User: What surface of the target, a DUF2158 domain-containing protein, does this 90-residue minibinder cover?

Target sequence: MKTGDTIELIEDTSFYKKGRKAHFIKISDRNPNNIEIVWFGEEHAYKEFGDVDEYPIKLFKKVDTE

Starting binder sequence: GPLVSREEAKELVYDIKQELEAGKPKSPKEVIDTIKSVVKKSLKNKRIVKKAEKLFEEVLKKAEADPENSSPQKVAFNAIYALLKYLLAD

Here is the predicted structure of the unmutated complex.
């Protein structure tokens, strides 16, 4: 995974259903098993405040782009 | 200027998101109650906490007035975004 890759949730979390897309930002500095992501539709909070969500990398797959 | 550092704001928002995942709130009110609880525990300045609580109540009122567009996820995002604007505004 590289910064800016589109990724997809492969199992439900508390709030989000399997299949929701996000932007991969980076591997978490706090926990190398986690990634920092930005959900599609929430990009403005990232641009304005650097707001990211943190989840285990195992919950996501890279979406292939043509 | 900003009321807290960016690092303090990021830690607070991280804690909020962790508590939302753990609590699995199913309604706008449950989301707002969870966020309020974390903010009240985490911020020492009571004036800042009171203002944040008022912002969260405004988000809740709007969600209750428009339930078709106010999923728990949207309410959580809106509350966190309002909190960040308040804490980090110049």
């Amino acid at each position: 995974m590289k910064t800016g890759d589109t990724i997809e949730l492969i199992e439900d979390t508390s709030f989000y259903k399997k299949g929701r897309k996000a932007h991969f930002i980076k591997i978490s500095d706090r926990n190398p098993n986690n990634i920092e992501i930005v959900w599609f539709g929430e990009e403005h909070a990232y641009k304005e405040f650097g707001d990211v969500d943190e989840y285990p990398i195992k919950l996501f797959k890279k979406v292939d782009t043509e | 200027g900003p009321l807290v550092s960016r690092e303090e704001a990021k830690e607070l928002v991280y804690d909020i998101k962790q508590e939302l995942e753990a609590g699995k709130p199913k309604s706008p009110k449950e989301v707002i109650d969870t966020i309020k609880s974390v903010v009240k525990k985490s911020l020492k300045n009571k004036r800042i906490v009171k203002k944040a609580e008022k912002l969260f109540e405004e988000v809740l009122k709007k969600a209750e007035a428009d339930p078709e567009n106010s999923s728990p996820q949207k309410v959580a995002f809106n509350a966190i975004y309002a909190l960040l604007k308040y804490l980090l505004a110049d």

Model: It covers a loop bearing the target's S14, F15 and Y16, a helix carrying H44, A45, E48 and F49, and the largely acidic stretch from D51 to Y55. The binder meets them mostly with its first and fourth helices. All structures and binding effects here are model predictions, not experimental findings.

User: Any binding benefit from changing the binder's E to N at position 21?

Model: No predicted benefit, no harm. E21, in the first helix, hydrogen bonds to the target's S14 and Y55. Asparagine keeps only a bond to S14, which appears to be enough here. The starting design remains the current lead.

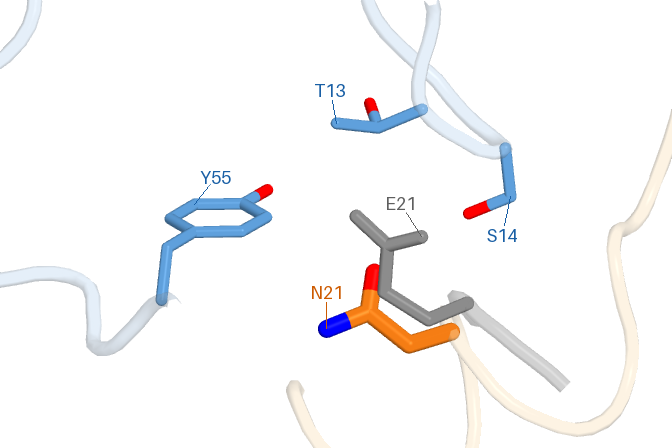
E to N at position 21 near the target's T13, S14 and Y55, with the old side chain gray, the new one orange and target residues blue. Dashes in these pictures mark polar contacts in a single prediction; the text follows the consensus of the predictions, so the two can differ.

User: Judge V to F at position 31: does binding drop?

Model: Yes, it is predicted to drop sharply. Both side chains reach the target's F15 from the second helix, but with phenylalanine the binder's E21 and K24 lose contacts with the target's S14. The larger ring probably crowds the pocket around F15.

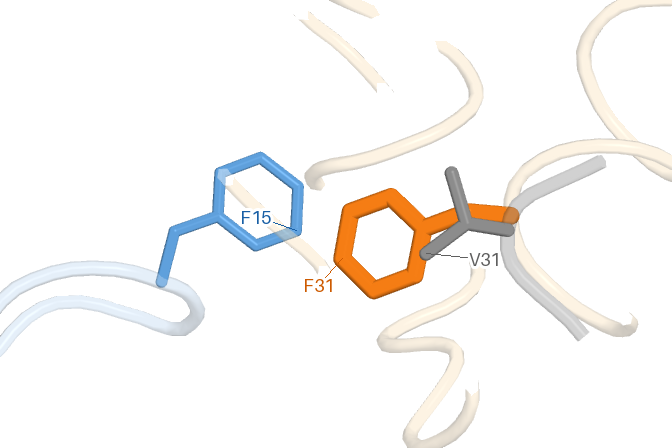
V to F at position 31, beside the target's F15.

User: Does L to A at position 3 tend to improve or spoil binding?

Model: It tends to improve predicted binding, and this candidate becomes the current lead. Neither residue at this loop position keeps steady contact with the target, and the binder's R6 loses a hydrogen bond to the target's E48 backbone. The contacts don't explain the gain.

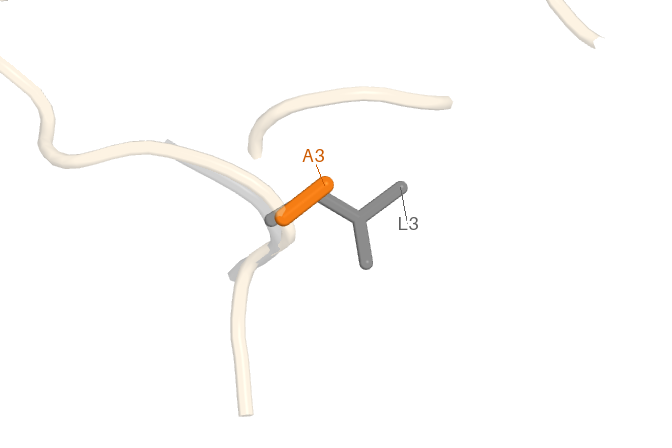
L to A at position 3, with no target residue close enough to draw.

User: Is anything gained from K to D at position 85?

Model: Nothing. It's a severe predicted liability. K85, in the fourth helix, lies against the target's F49, whereas the aspartate candidate can't be placed on the target with confidence. A negative charge may be unwelcome near that ring and the target's acidic E48.

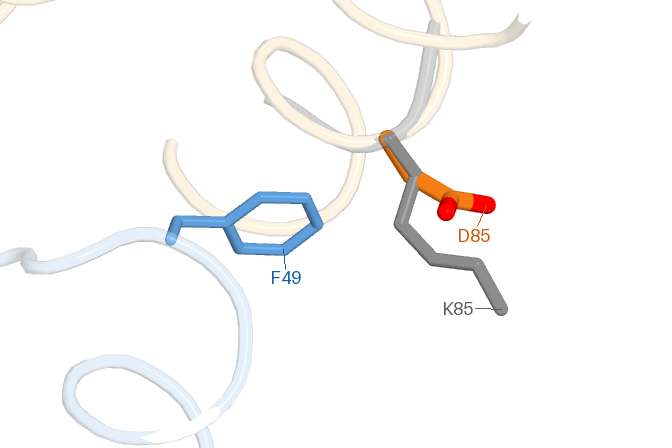
K to D at position 85, laid onto the earlier design's pose beside the target's F49.

User: Judge K to V at position 24: does binding weaken?

Model: Yes, it is expected to weaken. Valine still touches the target's S14 from this binder loop. The binder's Q73 gains a hydrogen bond to the target's F15 backbone, but E21 loses its bond to the S14 backbone. A side chain that branches so near the main chain may fit this spot awkwardly.

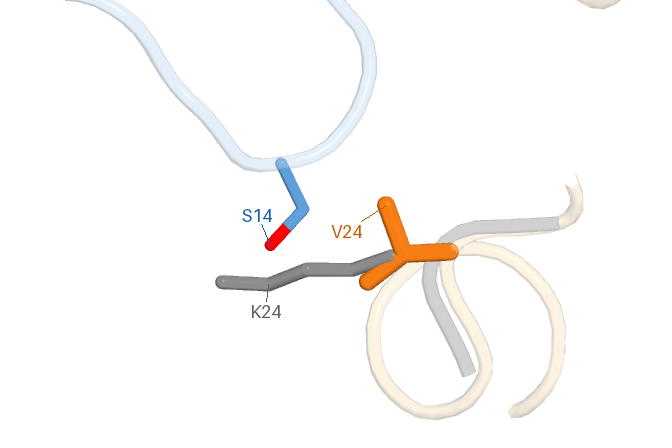
K to V at position 24, next to the target's S14.

User: Would T to V at position 34 help or hurt?

Model: It is predicted to help, and it joins A3 in the current lead. Neither residue has a lasting target contact from this second-helix position. Valine replaces a hydroxyl with a methyl group, which might improve the binder's internal packing, though the interface offers no explanation.

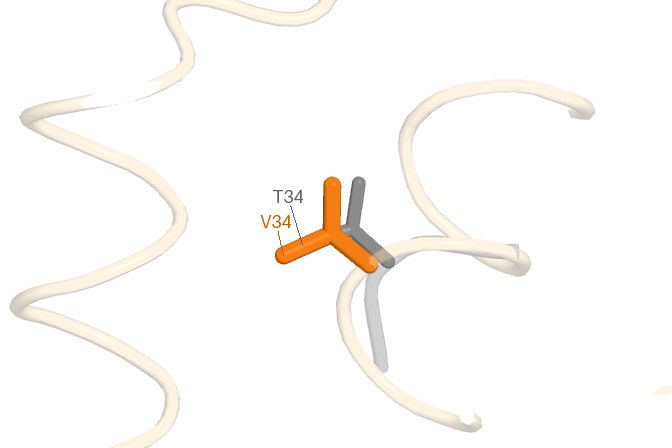
T to V at position 34, with no target residue within drawing range.

User: Any benefit from Q to E at position 73?

Model: None. It's a predicted liability. In the current lead, Q73 of the fourth helix rests against the target's F15 and Y16 and hydrogen bonds to Y16 and E42. Glutamate keeps the packing but loses those bonds, plausibly because it lacks the amide donor and repels E42. New bonds from the binder's E21 to the target's S14 and Y55 don't compensate.

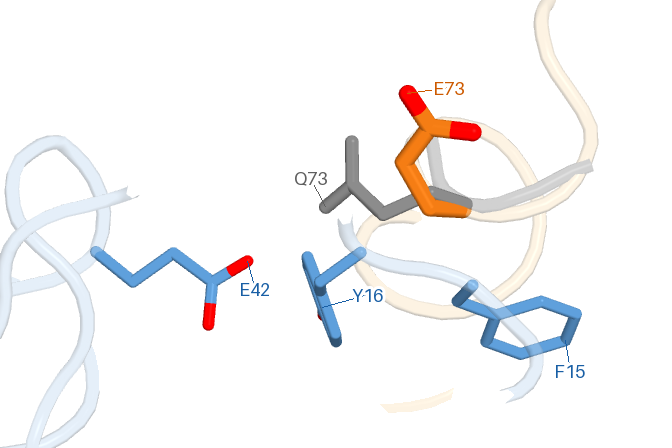
Q to E at position 73, among the target's F15, Y16 and E42.

User: Judge E to F at position 21: does binding fall?

Model: Yes, it falls steeply in the prediction. Phenylalanine leans on the target's Y55 and bonds to S14 through its main chain, but its ring cannot replace glutamate's hydrogen bond to the S14 backbone. The binder's Q73 also trades its bonds to the target's Y16 and E42 for one to the F15 backbone. The site seems to prefer a polar side chain.

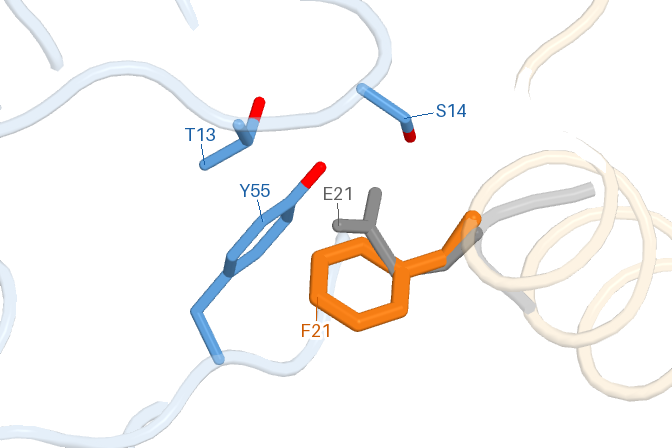
E to F at position 21, near the target's T13, S14 and Y55.

User: Does K to M at position 17 improve or spoil binding?

Model: It badly spoils predicted binding, leaving no reliable bound arrangement. From the first helix, K17 forms salt bridges with the target's D51 and D53 and a hydrogen bond to the V52 backbone. Methionine has similar reach but no charged amino group, so those polar interactions look central.

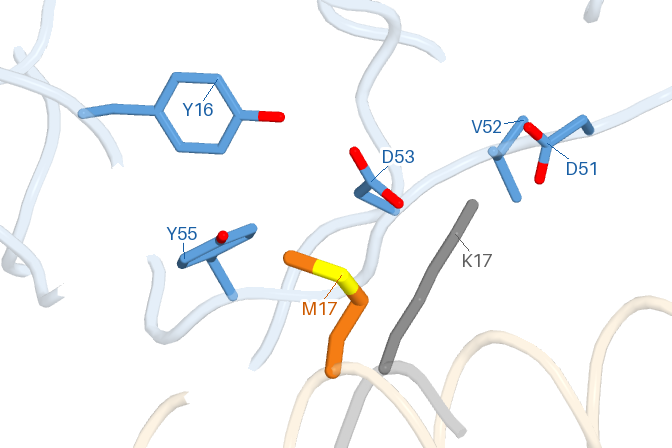
K to M at position 17, by the target's D51, V52 and D53.

User: Any advantage in K to Q at position 85?

Model: No advantage and no harm are predicted, so the current lead stands. Glutamine lies against the target's F49 as lysine does, and the binder's E21 picks up contact with the target's T13. Position 85 apparently needs no positive charge.

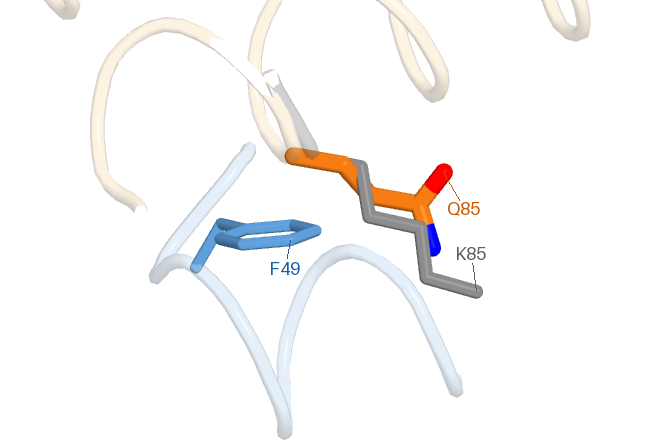
K to Q at position 85, against the target's F49.

User: Judge P to V at position 72: does binding drop?

Model: Yes, computed binding drops. P72, in the fourth helix, sits against the target's F15, while valine only grazes it. The neighboring Q73 swaps its bonds to the target's Y16 and E42 for one to the F15 backbone, and the binder's E21 shifts toward the target's Y55. Proline's compact ring probably fits F15 more closely.

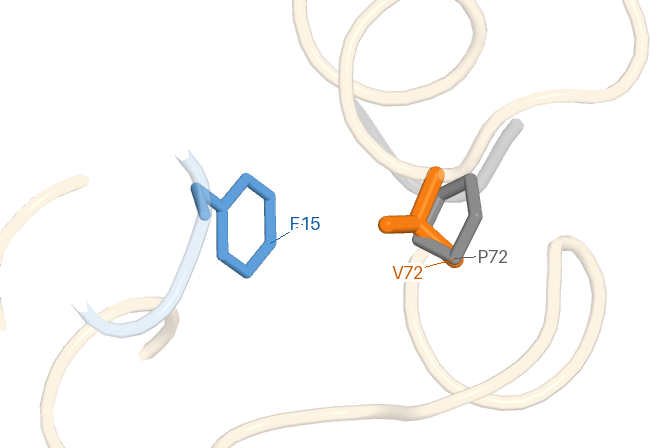
P to V at position 72, beside the target's F15.

User: Is Y to F at position 14 likely to help binding or hinder it?

Model: It is predicted to hinder it. Either ring, projecting from the binder's first helix, packs against the target's R30 and E54. Tyrosine's hydroxyl may suit those charged neighbors, but the unchanged contacts leave the cause open.

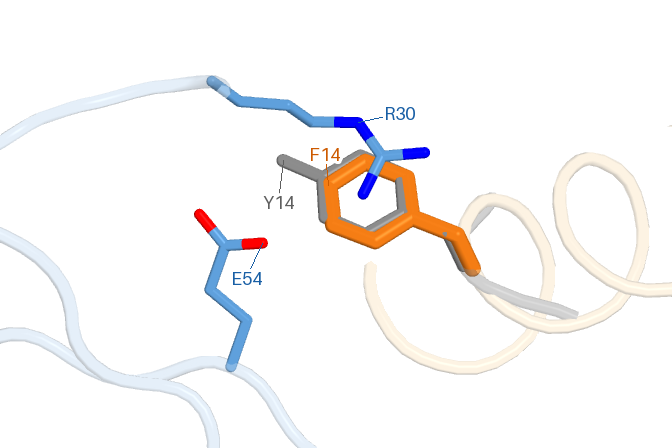
Y to F at position 14, near the target's R30 and E54.

User: Any binding benefit from Y to M at position 81?

Model: Neither benefit nor harm is expected, and tyrosine stays. From the fourth helix, Y81 covers the target's H44, A45, E48 and F49 and hydrogen bonds to E48. Methionine keeps only A45 and F49, while the binder's E21 gains contact with the target's T13. That nonpolar packing may be the part of tyrosine's job that matters.

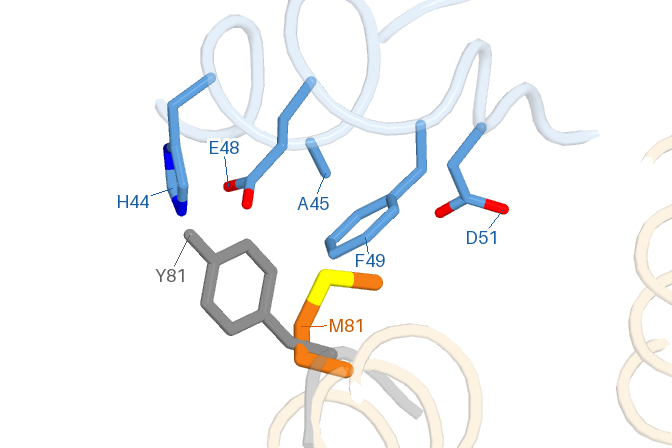
Y to M at position 81, facing the target's H44, A45, E48 and F49.

User: Judge L to D at position 20: does binding suffer?

Model: Yes, heavily, according to the prediction. L20, in the first helix, packs against the target's F15. Aspartate hydrogen bonds to the target's T13, Y55 and the backbone of S14 and F15, but the binder shifts position. Its K17 finds the target's F15 and Y16 while losing the D51 salt bridge and V52 bond. The new bonds likely cannot repay that loss and the cost of burying a charge.

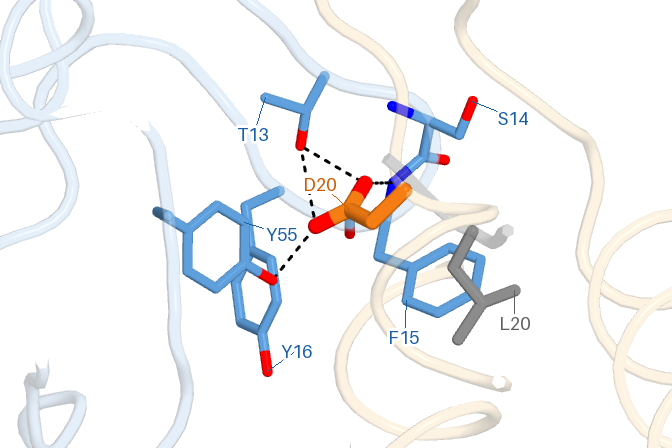
L to D at position 20 near the target's T13, S14, F15 and Y55, with the old binder laid onto the new pose.

User: Does E to D at position 21 tend to improve or spoil binding?

Model: It tends to spoil predicted binding greatly. Glutamate reaches the target's S14, but aspartate holds no steady contact, and the binder's Q73 loses its bonds to the target's Y16 and E42. Length alone can't explain this, since the equally short asparagine is tolerated in the starting design. Perhaps a short side chain works only when neutral or able to donate a hydrogen bond.

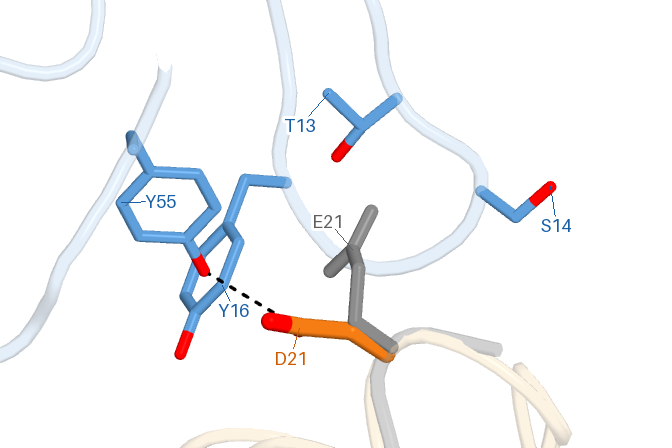
E to D at position 21, near the target's T13, S14 and Y55.

User: Any benefit from K to A at position 24?

Model: Yes, a predicted benefit, and the current lead takes on A24. Alanine still touches the target's S14. The binder's E21 trades its S14 packing for F15 and gains hydrogen bonds to T13 and the F15 backbone, although Q73 loses its bonds to the target's Y16 and E42. Unlike branched valine, alanine may leave E21 room to settle against the target loop.

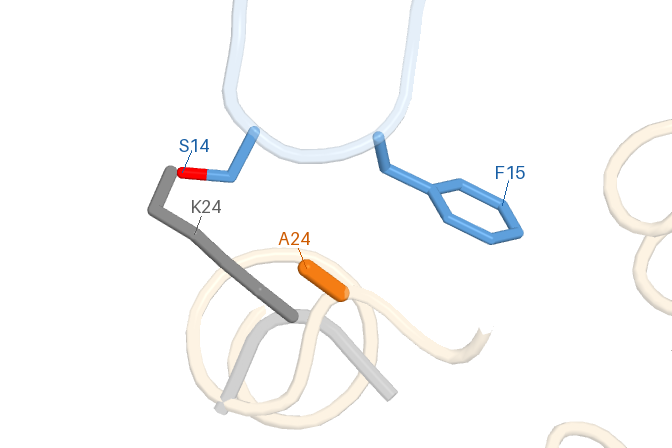
K to A at position 24, beside the target's S14 and F15.

User: Judge K to N at position 85: does binding decline?

Model: No, it is predicted to hold steady, and the current lead keeps lysine. Asparagine preserves the contact with the target's F49. Because it is about the size of aspartate, the trouble with aspartate here probably comes from charge.

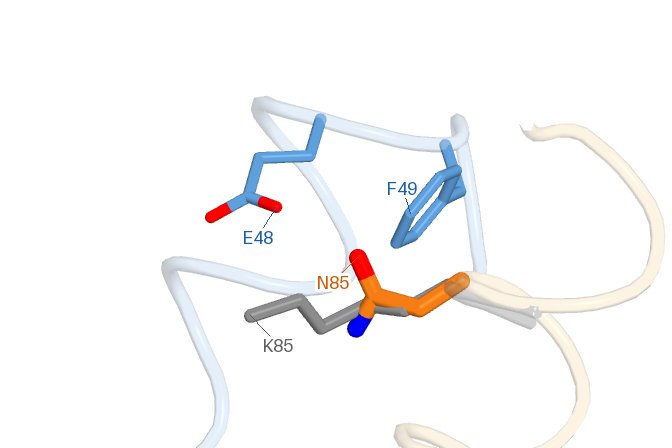
K to N at position 85, near the target's E48 and F49.

User: Would F to D at position 77 improve or spoil binding?

Model: It is expected to spoil it. F77, in the fourth helix, spreads across the target's E42, H44 and A45. Aspartate touches only E42, bringing like charges together. Lost packing and repulsion probably both contribute.

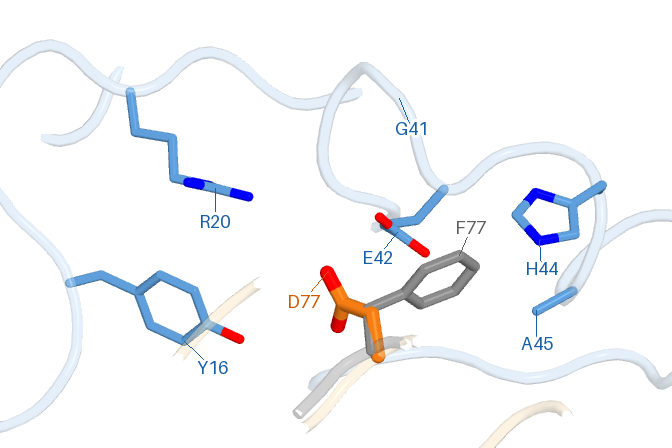
F to D at position 77, by the target's E42, H44 and A45.

User: Which design comes out best overall?

Model: The one combining L to A at position 3, T to V at position 34 and K to A at position 24. Its predicted binding is far better than the starting design's, and its interface is modelled with confidence. Of those positions, only 24 is in steady contact with the target.

Final binder sequence: GPAVSREEAKELVYDIKQELEAGAPKSPKEVIDVIKSVVKKSLKNKRIVKKAEKLFEEVLKKAEADPENSSPQKVAFNAIYALLKYLLAD

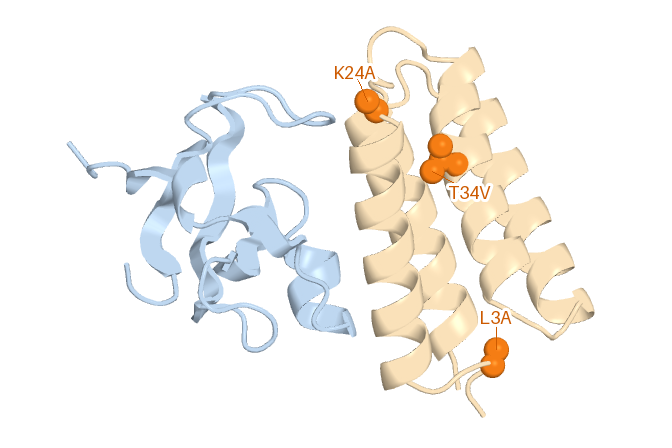
The whole final complex, with the target pale blue, the binder pale orange and side chains that differ from the start as orange spheres.

User: What does this target want from a binder?

Model: The predictions favor a close nonpolar pocket for the target's F15, built from the binder's L20, P25, V31, P72 and A76, with neutral Q73 alongside. They also favor lysine at binder position 17 to meet the target's D51 and D53. Against the target's S14 loop, they favor glutamate at 21, where asparagine is tolerated, and a small alanine at 24.

Along the target's helix, the predictions favor nonpolar packing from the binder's F77 and from tyrosine or methionine at 81, with L84 and L88 also meeting the target's F49. Position 85 accepts lysine or a neutral amide. Tyrosine is preferred at binder position 14, and A3 and V34 help from outside the interface.

The changes to avoid in the binder, by these predictions, are acidic residues at 20, 73, 77 or 85, aspartate or phenylalanine at 21, a bulky ring at 31, valine at 24 or 72, and loss of the positive charge at 17.